# Recognition of an Rrf2 family regulator by a helical minibinder

The target was an Rrf2 family transcriptional regulator from Actinomycetota. Its site was a largely helical surface bearing basic, polar and aromatic side chains.

Target sequence: MWITRKTDYATRAVLALAIHGAESLSVHELVDRIQVPSSYLEQIMSQLRSAGIVRSERGPKGGYRLNHPPEEITLERVVRLFQGPLAPIECATRNMPASCPMEVGCTLRSTWEEVRDATIAILERTDFATLAARAGGSWTAATKTGTRRRRTTAAPAAKG

Starting binder, 67 residues: MRRNLTEAEAQRYNDEQMDEHPEESERAMEAILARLKRENPGFSLSDPADMAEYQQEIADYMLDNRQ

Structure prediction before any mutation:
Amino acid sequence: MWITRKTDYATRAVLALAIHGAESLSVHELVDRIQVPSSYLEQIMSQLRSAGIVRSERGPKGGYRLNHPPEEITLERVVRLFQGPLAPIECATRNMPASCPMEVGCTLRSTWEEVRDATIAILERTDFATLAARAGGSWTAATKTGTRRRRTTAAPAAKG
Amino acid sequence: MRRNLTEAEAQRYNDEQMDEHPEESERAMEAILARLKRENPGFSLSDPADMAEYQQEIADYMLDNRQ
Repeated sequence: MWITRKTDYATRAVLALAIHGAESLSVHELVDRIQVPSSYLEQIMSQLRSAGIVRSERGPKGGYRLNHPPEEITLERVVRLFQGPLAPIECATRNMPASCPMEVGCTLRSTWEEVRDATIAILERTDFATLAARAGGSWTAATKTGTRRRRTTAAPAAKG
Repeated sequence: MRRNLTEAEAQRYNDEQMDEHPEESERAMEAILARLKRENPGFSLSDPADMAEYQQEIADYMLDNRQ
């Protein structure tokens, strides 16, 4: 898998908070929405808080909320925190390009750099407000006992 | 295999184990966090040293139990 499980879970958590809005979600409420193992989610939320992406709140309605407006949080910011380098190959690594014995005259490296740059550009221009708006107000994990509920801004799957 | 893993190596190994063995990894993470908090009531994943200790403990456990 190109994107690691940790990166996938972290982006799920930030998106769930963006969809929920200005109020906090507890770890348990997040687990219910995105189906991430609770103890792993605690690690992920701690790391997101340390990076300043989320904040924790105390009290009976405590939990986590975004620390910035969702339009200010890029997908690239979250992905880079957990995924590490985004280059498809070491010699295209932006900060510390690996030494390559074929470097002189290599015409492949520039194409791999273009792939890296295109990936970064997509992630940088994608913010969590845009992702939340595309979701249409609800996004939750499917359950073993039933179909995932859908919010209706399109043809309804079920009427309540 | 007990190793002298750096913090980054332990995190990478543990994340790989979560990808490959999610139920075992989750069980280990839960049990180890509970033990560390019991042994040190001030233990917090917000503290970088505590996070590093937690990651090392998880890695050691997973290495021992994958034999």

All structures and binding outcomes here were computed, and none was measured. Each candidate was made by mutating the incumbent, the best binder design so far.

## p.Asp15Gln and p.Leu45Ser

These substitutions reduced predicted affinity. Asp15, in the binder's first helix, had formed a salt bridge with target Lys6 and a hydrogen bond with target Tyr40, while loop residue Leu45 had rested against target Gln43. The candidate could not be placed reliably, perhaps because it had lost both a complementary charge and nonpolar bulk.

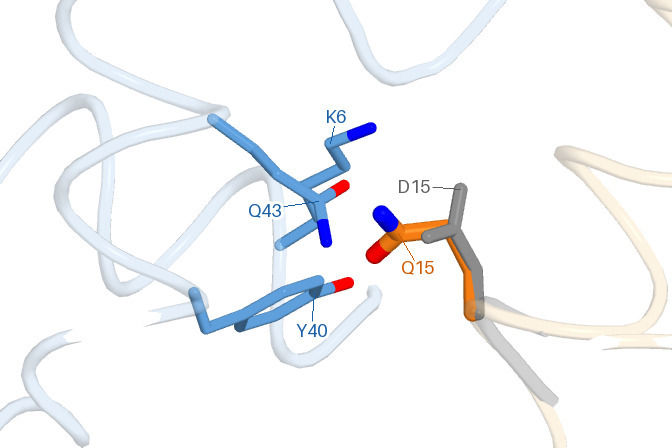
The p.Asp15Gln mutation overlaid on the earlier pose, with the old side chain gray, the new orange, and target Lys6, Tyr40 and Gln43 blue. In every panel, a dashed line is a polar contact in that particular model; only those that persist from model to model count as bonds in the text.

## p.Glu26Lys, p.Tyr54Asp and p.Ile58Glu

This candidate was a far worse predicted binder than the incumbent. Glu26, in helix 2, had lain against target Pro37; in helix 3, Tyr54 had leaned on target Gln43 and Ile58 had grazed it. No dependable pose emerged, and the effects of the three charge changes could not be separated.

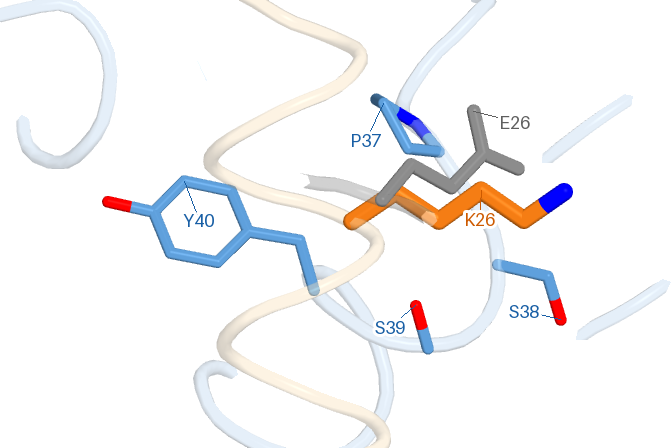
The p.Glu26Lys mutation overlaid on the earlier pose, near target Pro37 to Tyr40.

## p.Gln11Glu

The variant was predicted to associate more readily and became the incumbent. Gln11, in helix 1, had only brushed target Gln47. Glutamate hydrogen-bonded to it and formed a salt bridge with target Lys6, so adding charge with little change of shape probably supplied the gain. Elsewhere, binder Leu45 gained packing against target Glu42, while binder Tyr54 lost its packing against target Gln43.

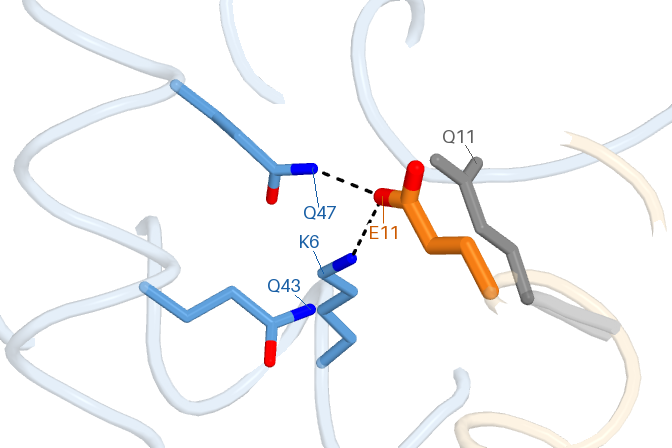
The p.Gln11Glu mutation beside target Lys6, Gln43 and Gln47.

## p.Glu11Asn and p.Asp19Thr

These substitutions sharply reduced computed affinity. They removed two carboxylates from helix 1: Glu11, paired with target Lys6, and Asp19, hydrogen-bonded to the backbone of target Arg5. Poorer complementarity to this basic patch may explain why no convincing complex formed.

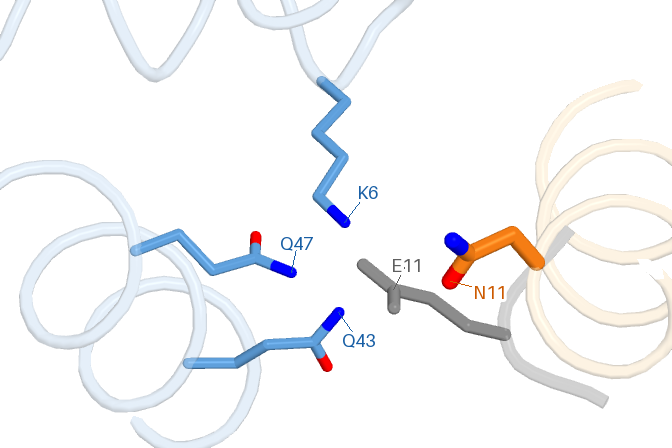
The p.Glu11Asn mutation superimposed on the earlier pose, near target Lys6 and Gln47.

## p.Leu45Arg and p.Met51Gln

As modelled, this candidate was a much worse binder. Leu45 had covered target Glu42 and Gln43, and Met51, in helix 3, had also pressed against that glutamine. The polar replacements left the pose uncertain, suggesting that even these polar target residues offered a surface for nonpolar packing.

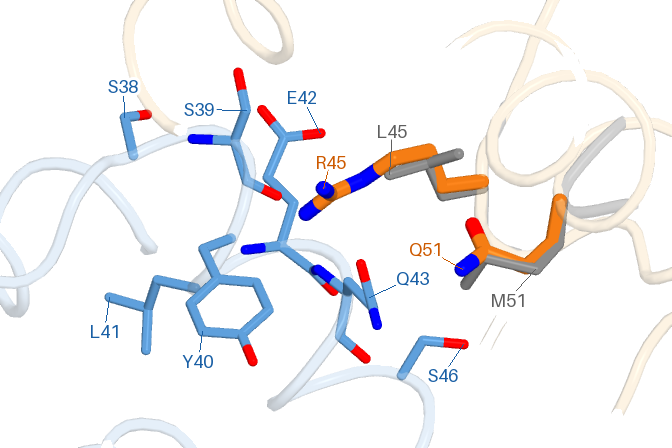
The p.Leu45Arg and p.Met51Gln mutations overlaid on the earlier pose, near target Glu42, Gln43 and Ser46.

## p.Glu30Asp and p.Lys37Arg

The variant was expected to associate more readily, and both helix 2 mutations were kept. Glu30 had scarcely reached target Ser39, whereas the shorter aspartate hydrogen-bonded to it. Arginine preserved the salt bridge that Lys37 had made with target Glu42. The new bond, the broader guanidinium group or both could have helped.

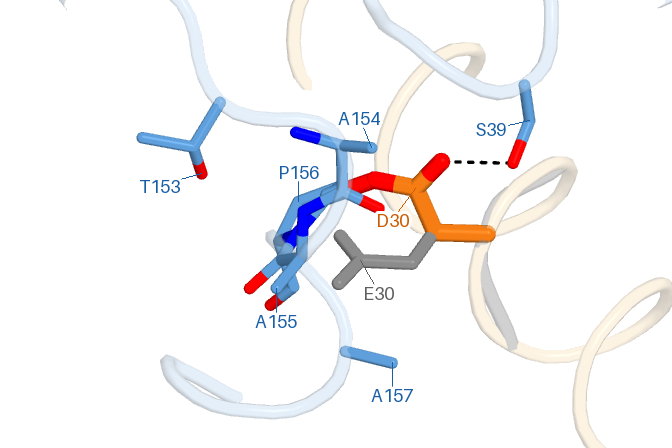
The p.Glu30Asp mutation near target Ser39 and Thr153 to Ala157, with the old binder laid onto the new pose.

## p.Asp15Glu and p.Tyr54Val

These substitutions greatly lowered predicted affinity. Glu15 kept the packing and salt bridge with target Lys6 but lost the hydrogen bond to target Tyr40, possibly because its extra methylene displaced the carboxylate. Val54 retained only the second of tyrosine's faint contacts with target Ser39 and Gln43, and the missing ring may also have mattered.

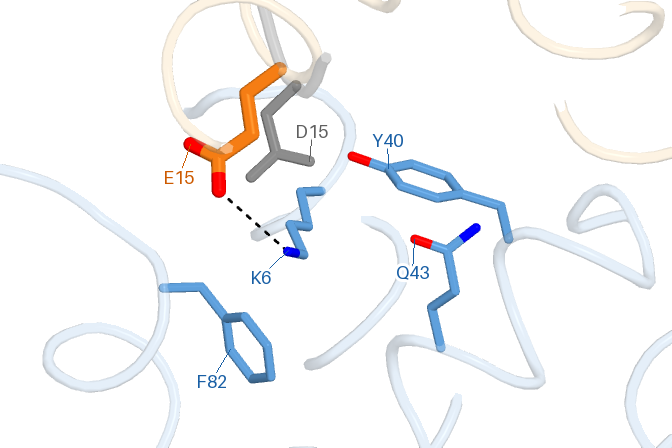
The p.Asp15Glu mutation beside target Lys6, Tyr40, Gln43 and Phe82.

## p.Glu11Asp and p.Asp19Ser

This candidate was computed to be a far poorer binder, with no well-defined pose. Although still acidic, Asp11 may have been too short to span target Lys6 and Gln47. Serine meanwhile replaced a carboxylate that had nestled against target Thr4 and Arg5 and bonded to the latter's backbone.

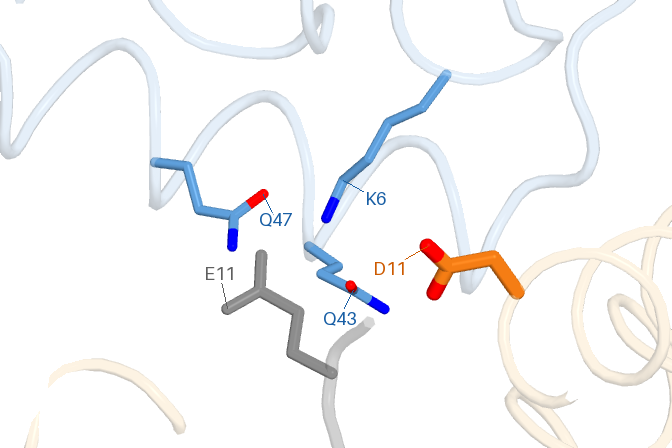
The p.Glu11Asp mutation superimposed on the earlier pose, near target Lys6 and Gln47.

## p.Ser25Ala and p.Ser46Asp

The variant associated more readily in the model and replaced the incumbent. In the binder's loop, Ser46 had hydrogen-bonded to target Arg49. Aspartate instead packed against that arginine, formed a salt bridge with it and hydrogen-bonded to the target's own Ser46. Position 25 had no lasting target contact before or after, although alanine might have contributed by stabilizing helix 2.

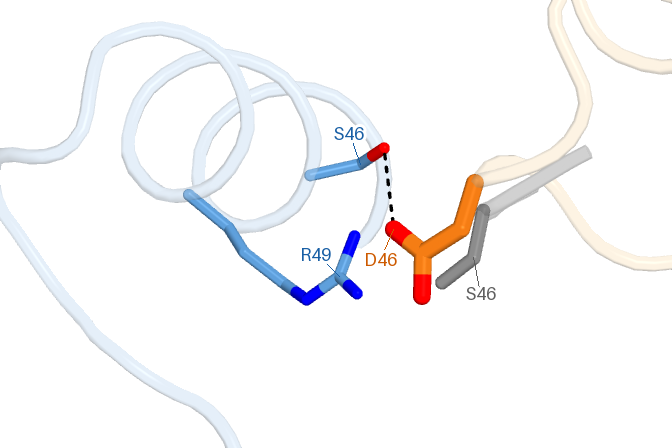
The binder's p.Ser46Asp mutation beside target Ser46 and Arg49.

## p.Glu11Trp

This substitution was roughly neutral for predicted affinity, so Glu11 stayed. Tryptophan exchanged the salt bridge to target Lys6 and hydrogen bond to target Gln47 for packing on that glutamine, and binder Tyr54 settled back against target Gln43. Added packing apparently offset the lost polar interactions.

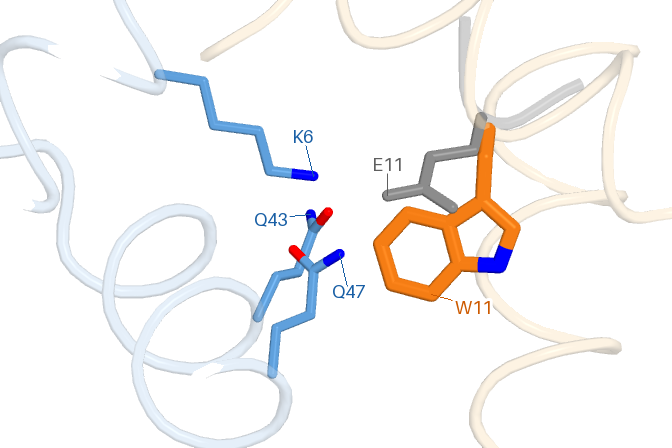
The p.Glu11Trp mutation beside target Lys6, Gln43 and Gln47.

## p.Asp30Thr and p.Arg37Lys

This candidate was a worse predicted binder than the incumbent. Thr30 kept a hydrogen bond to target Ser39 and added another through the backbone, while Lys37 still paired with target Glu42. The contacts therefore did not explain the decline.

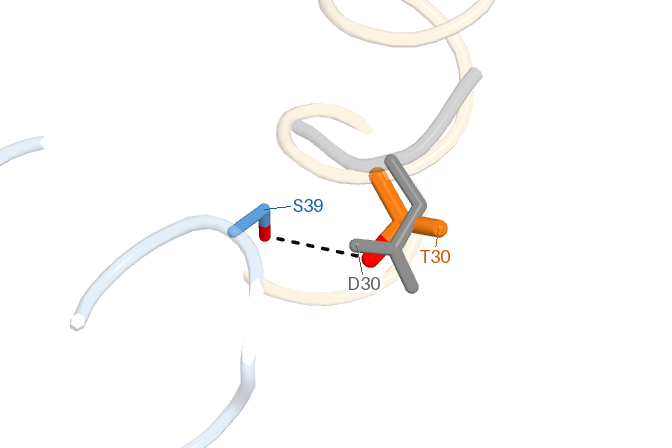
The p.Asp30Thr mutation beside target Ser39.

## p.Asp15Ser, p.Asp19Glu and p.Leu33Val

The variant was predicted to associate much less readily. Ser15 merely skimmed target Lys6 and Tyr40, losing aspartate's bonds to both. Glu19 held the backbone of target Arg5 but traded the salt bridge for packing on target Thr4 and Arg5. In helix 2, Val33 hardly reached target Ser39, where leucine had rested. Several weakened contacts plausibly added up.

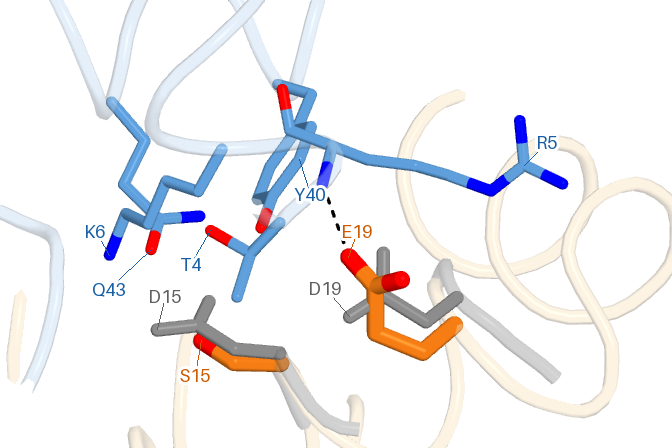
The p.Asp19Glu and p.Asp15Ser mutations beside target Thr4, Arg5, Lys6 and Tyr40.

## p.Gln55Leu, p.Glu57Leu and p.Ile58Val

These helix 3 substitutions enhanced computed affinity and were carried forward together. Leu55 gave up glutamine's hydrogen bond to target Gln43 for a glancing contact, and positions 57 and 58 had no persistent target partner in either design. Binder Asp19 gained packing against target Thr4, but the mutated residues' own contacts offered no explanation.

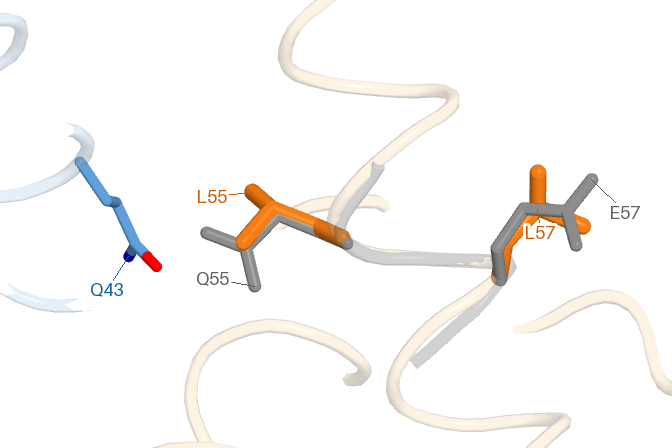
The p.Gln55Leu and p.Glu57Leu mutations near target Gln43, with the old binder laid onto the new pose.

## p.Glu11Met, p.Asp19Pro and p.Pro22Val

This candidate was expected to bind far worse, and its placement was unresolved. Glu11 had engaged target Lys6 and Gln47, while Asp19 and Pro22 had both lain against target Arg5. Besides the loss of two acids, proline at position 19 may have distorted helix 1.

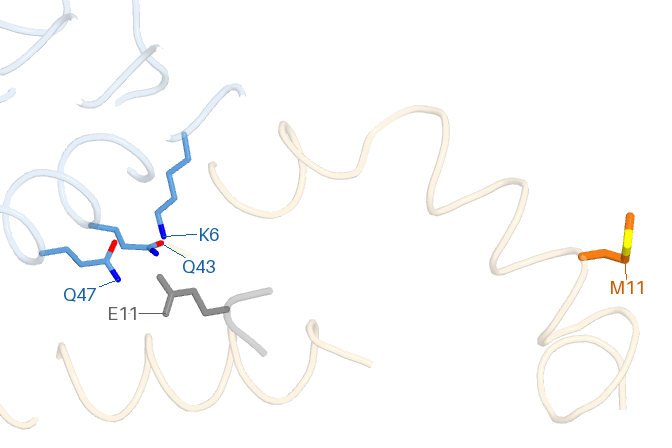
The p.Glu11Met mutation overlaid on the earlier pose, near target Lys6 and Gln47.

## p.Arg27Pro

The variant was modelled to associate about as readily as the incumbent and was not adopted. Neither residue touched the target consistently. Proline often disrupts helices, but this position early in helix 2 seemed to tolerate it.

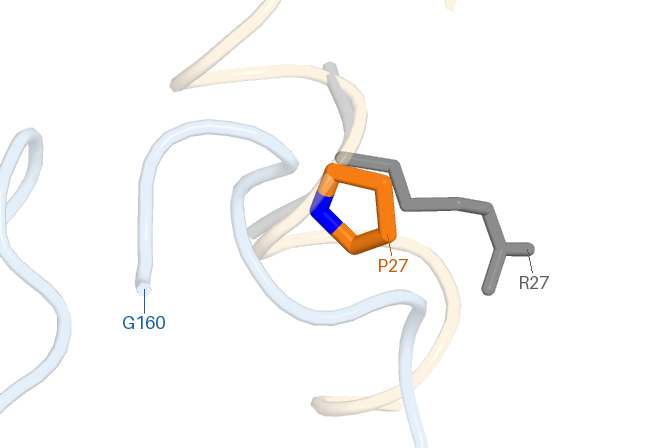
The p.Arg27Pro mutation shown with target Gly160.

## p.Met18Leu and p.Asp46Asn

These substitutions lowered predicted affinity. In helix 1, Leu18 preserved packing against target Arg5 and Tyr40 but lost a backbone hydrogen bond to that arginine. Asn46 still contacted target Ser46 and Arg49 but, being neutral, made no salt bridge. Binder Asp19 also lost its packing on target Thr4. Any of these losses could have contributed.

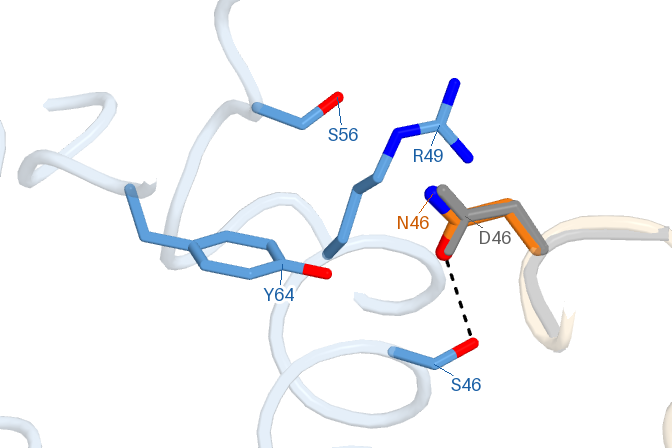
The p.Asp46Asn mutation beside target Ser46, Arg49, Ser56 and Tyr64.

## p.Met18Lys and p.Leu33Thr

This candidate was a far weaker predicted binder and lacked a trustworthy pose. Met18 had fitted against target Arg5 and Tyr40, where lysine's positive charge might have been repelled. The smaller, more polar threonine may also have forfeited the packing of Leu33 against target Ser39.

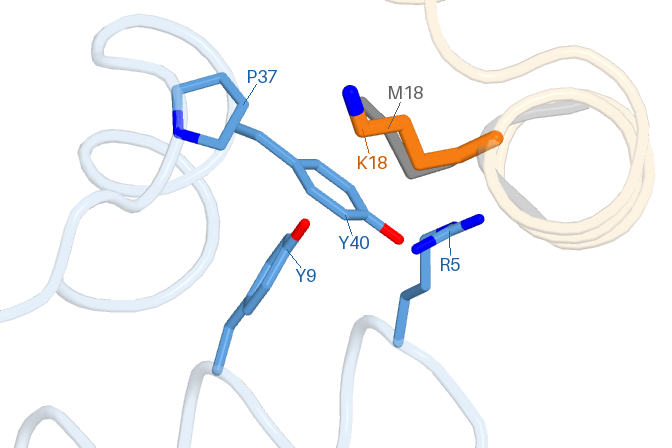
The p.Met18Lys mutation with target Arg5, Tyr9, Pro37 and Tyr40.

## The resulting design and the target's preferences

The best design combined p.Gln11Glu, p.Ser25Ala, p.Glu30Asp, p.Lys37Arg, p.Ser46Asp, p.Gln55Leu, p.Glu57Leu and p.Ile58Val. It was predicted to bind far better than the start, through a confidently modelled interface.

Final sequence: MRRNLTEAEAERYNDEQMDEHPEEAERAMDAILARLRRENPGFSLDDPADMAEYLQLVADYMLDNRQ

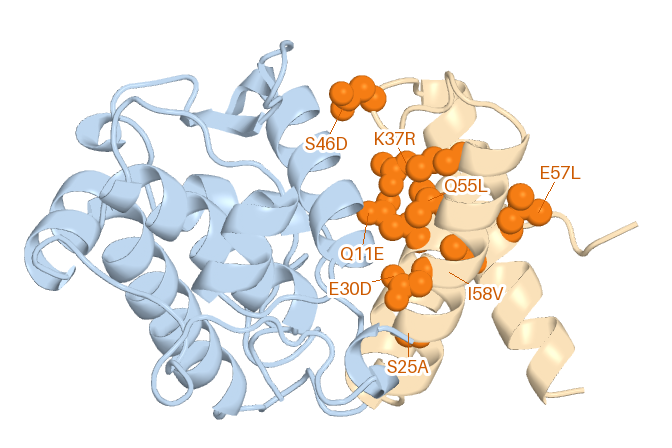
The final complex, with the target pale blue, the binder pale orange and side chains differing from the start as orange spheres.

The predictions favored acids facing the target's basic residues: binder Glu11 and Asp15 at Lys6, Asp19 at Arg5 and its backbone, and Asp46 at Arg49. Position 11 also accepted tryptophan. In helix 2, the favored pairing was a short hydrogen-bond acceptor, Asp30, at target Ser39 and a cation, Arg37, at target Glu42. Nonpolar side chains supplied much of the packing, with Met18 and Met29 on target Tyr40, Leu33 on target Ser39, and Leu45 and Met51 on target Gln43.

The predictions disfavored every candidate that replaced binder Asp15 or Asp19, even with glutamate, or put polar residues at binder positions 18, 33, 45 or 51. Those mutations always came in combinations, so their individual costs remained unknown, but the pattern favored keeping both short acids and the nonpolar packing intact.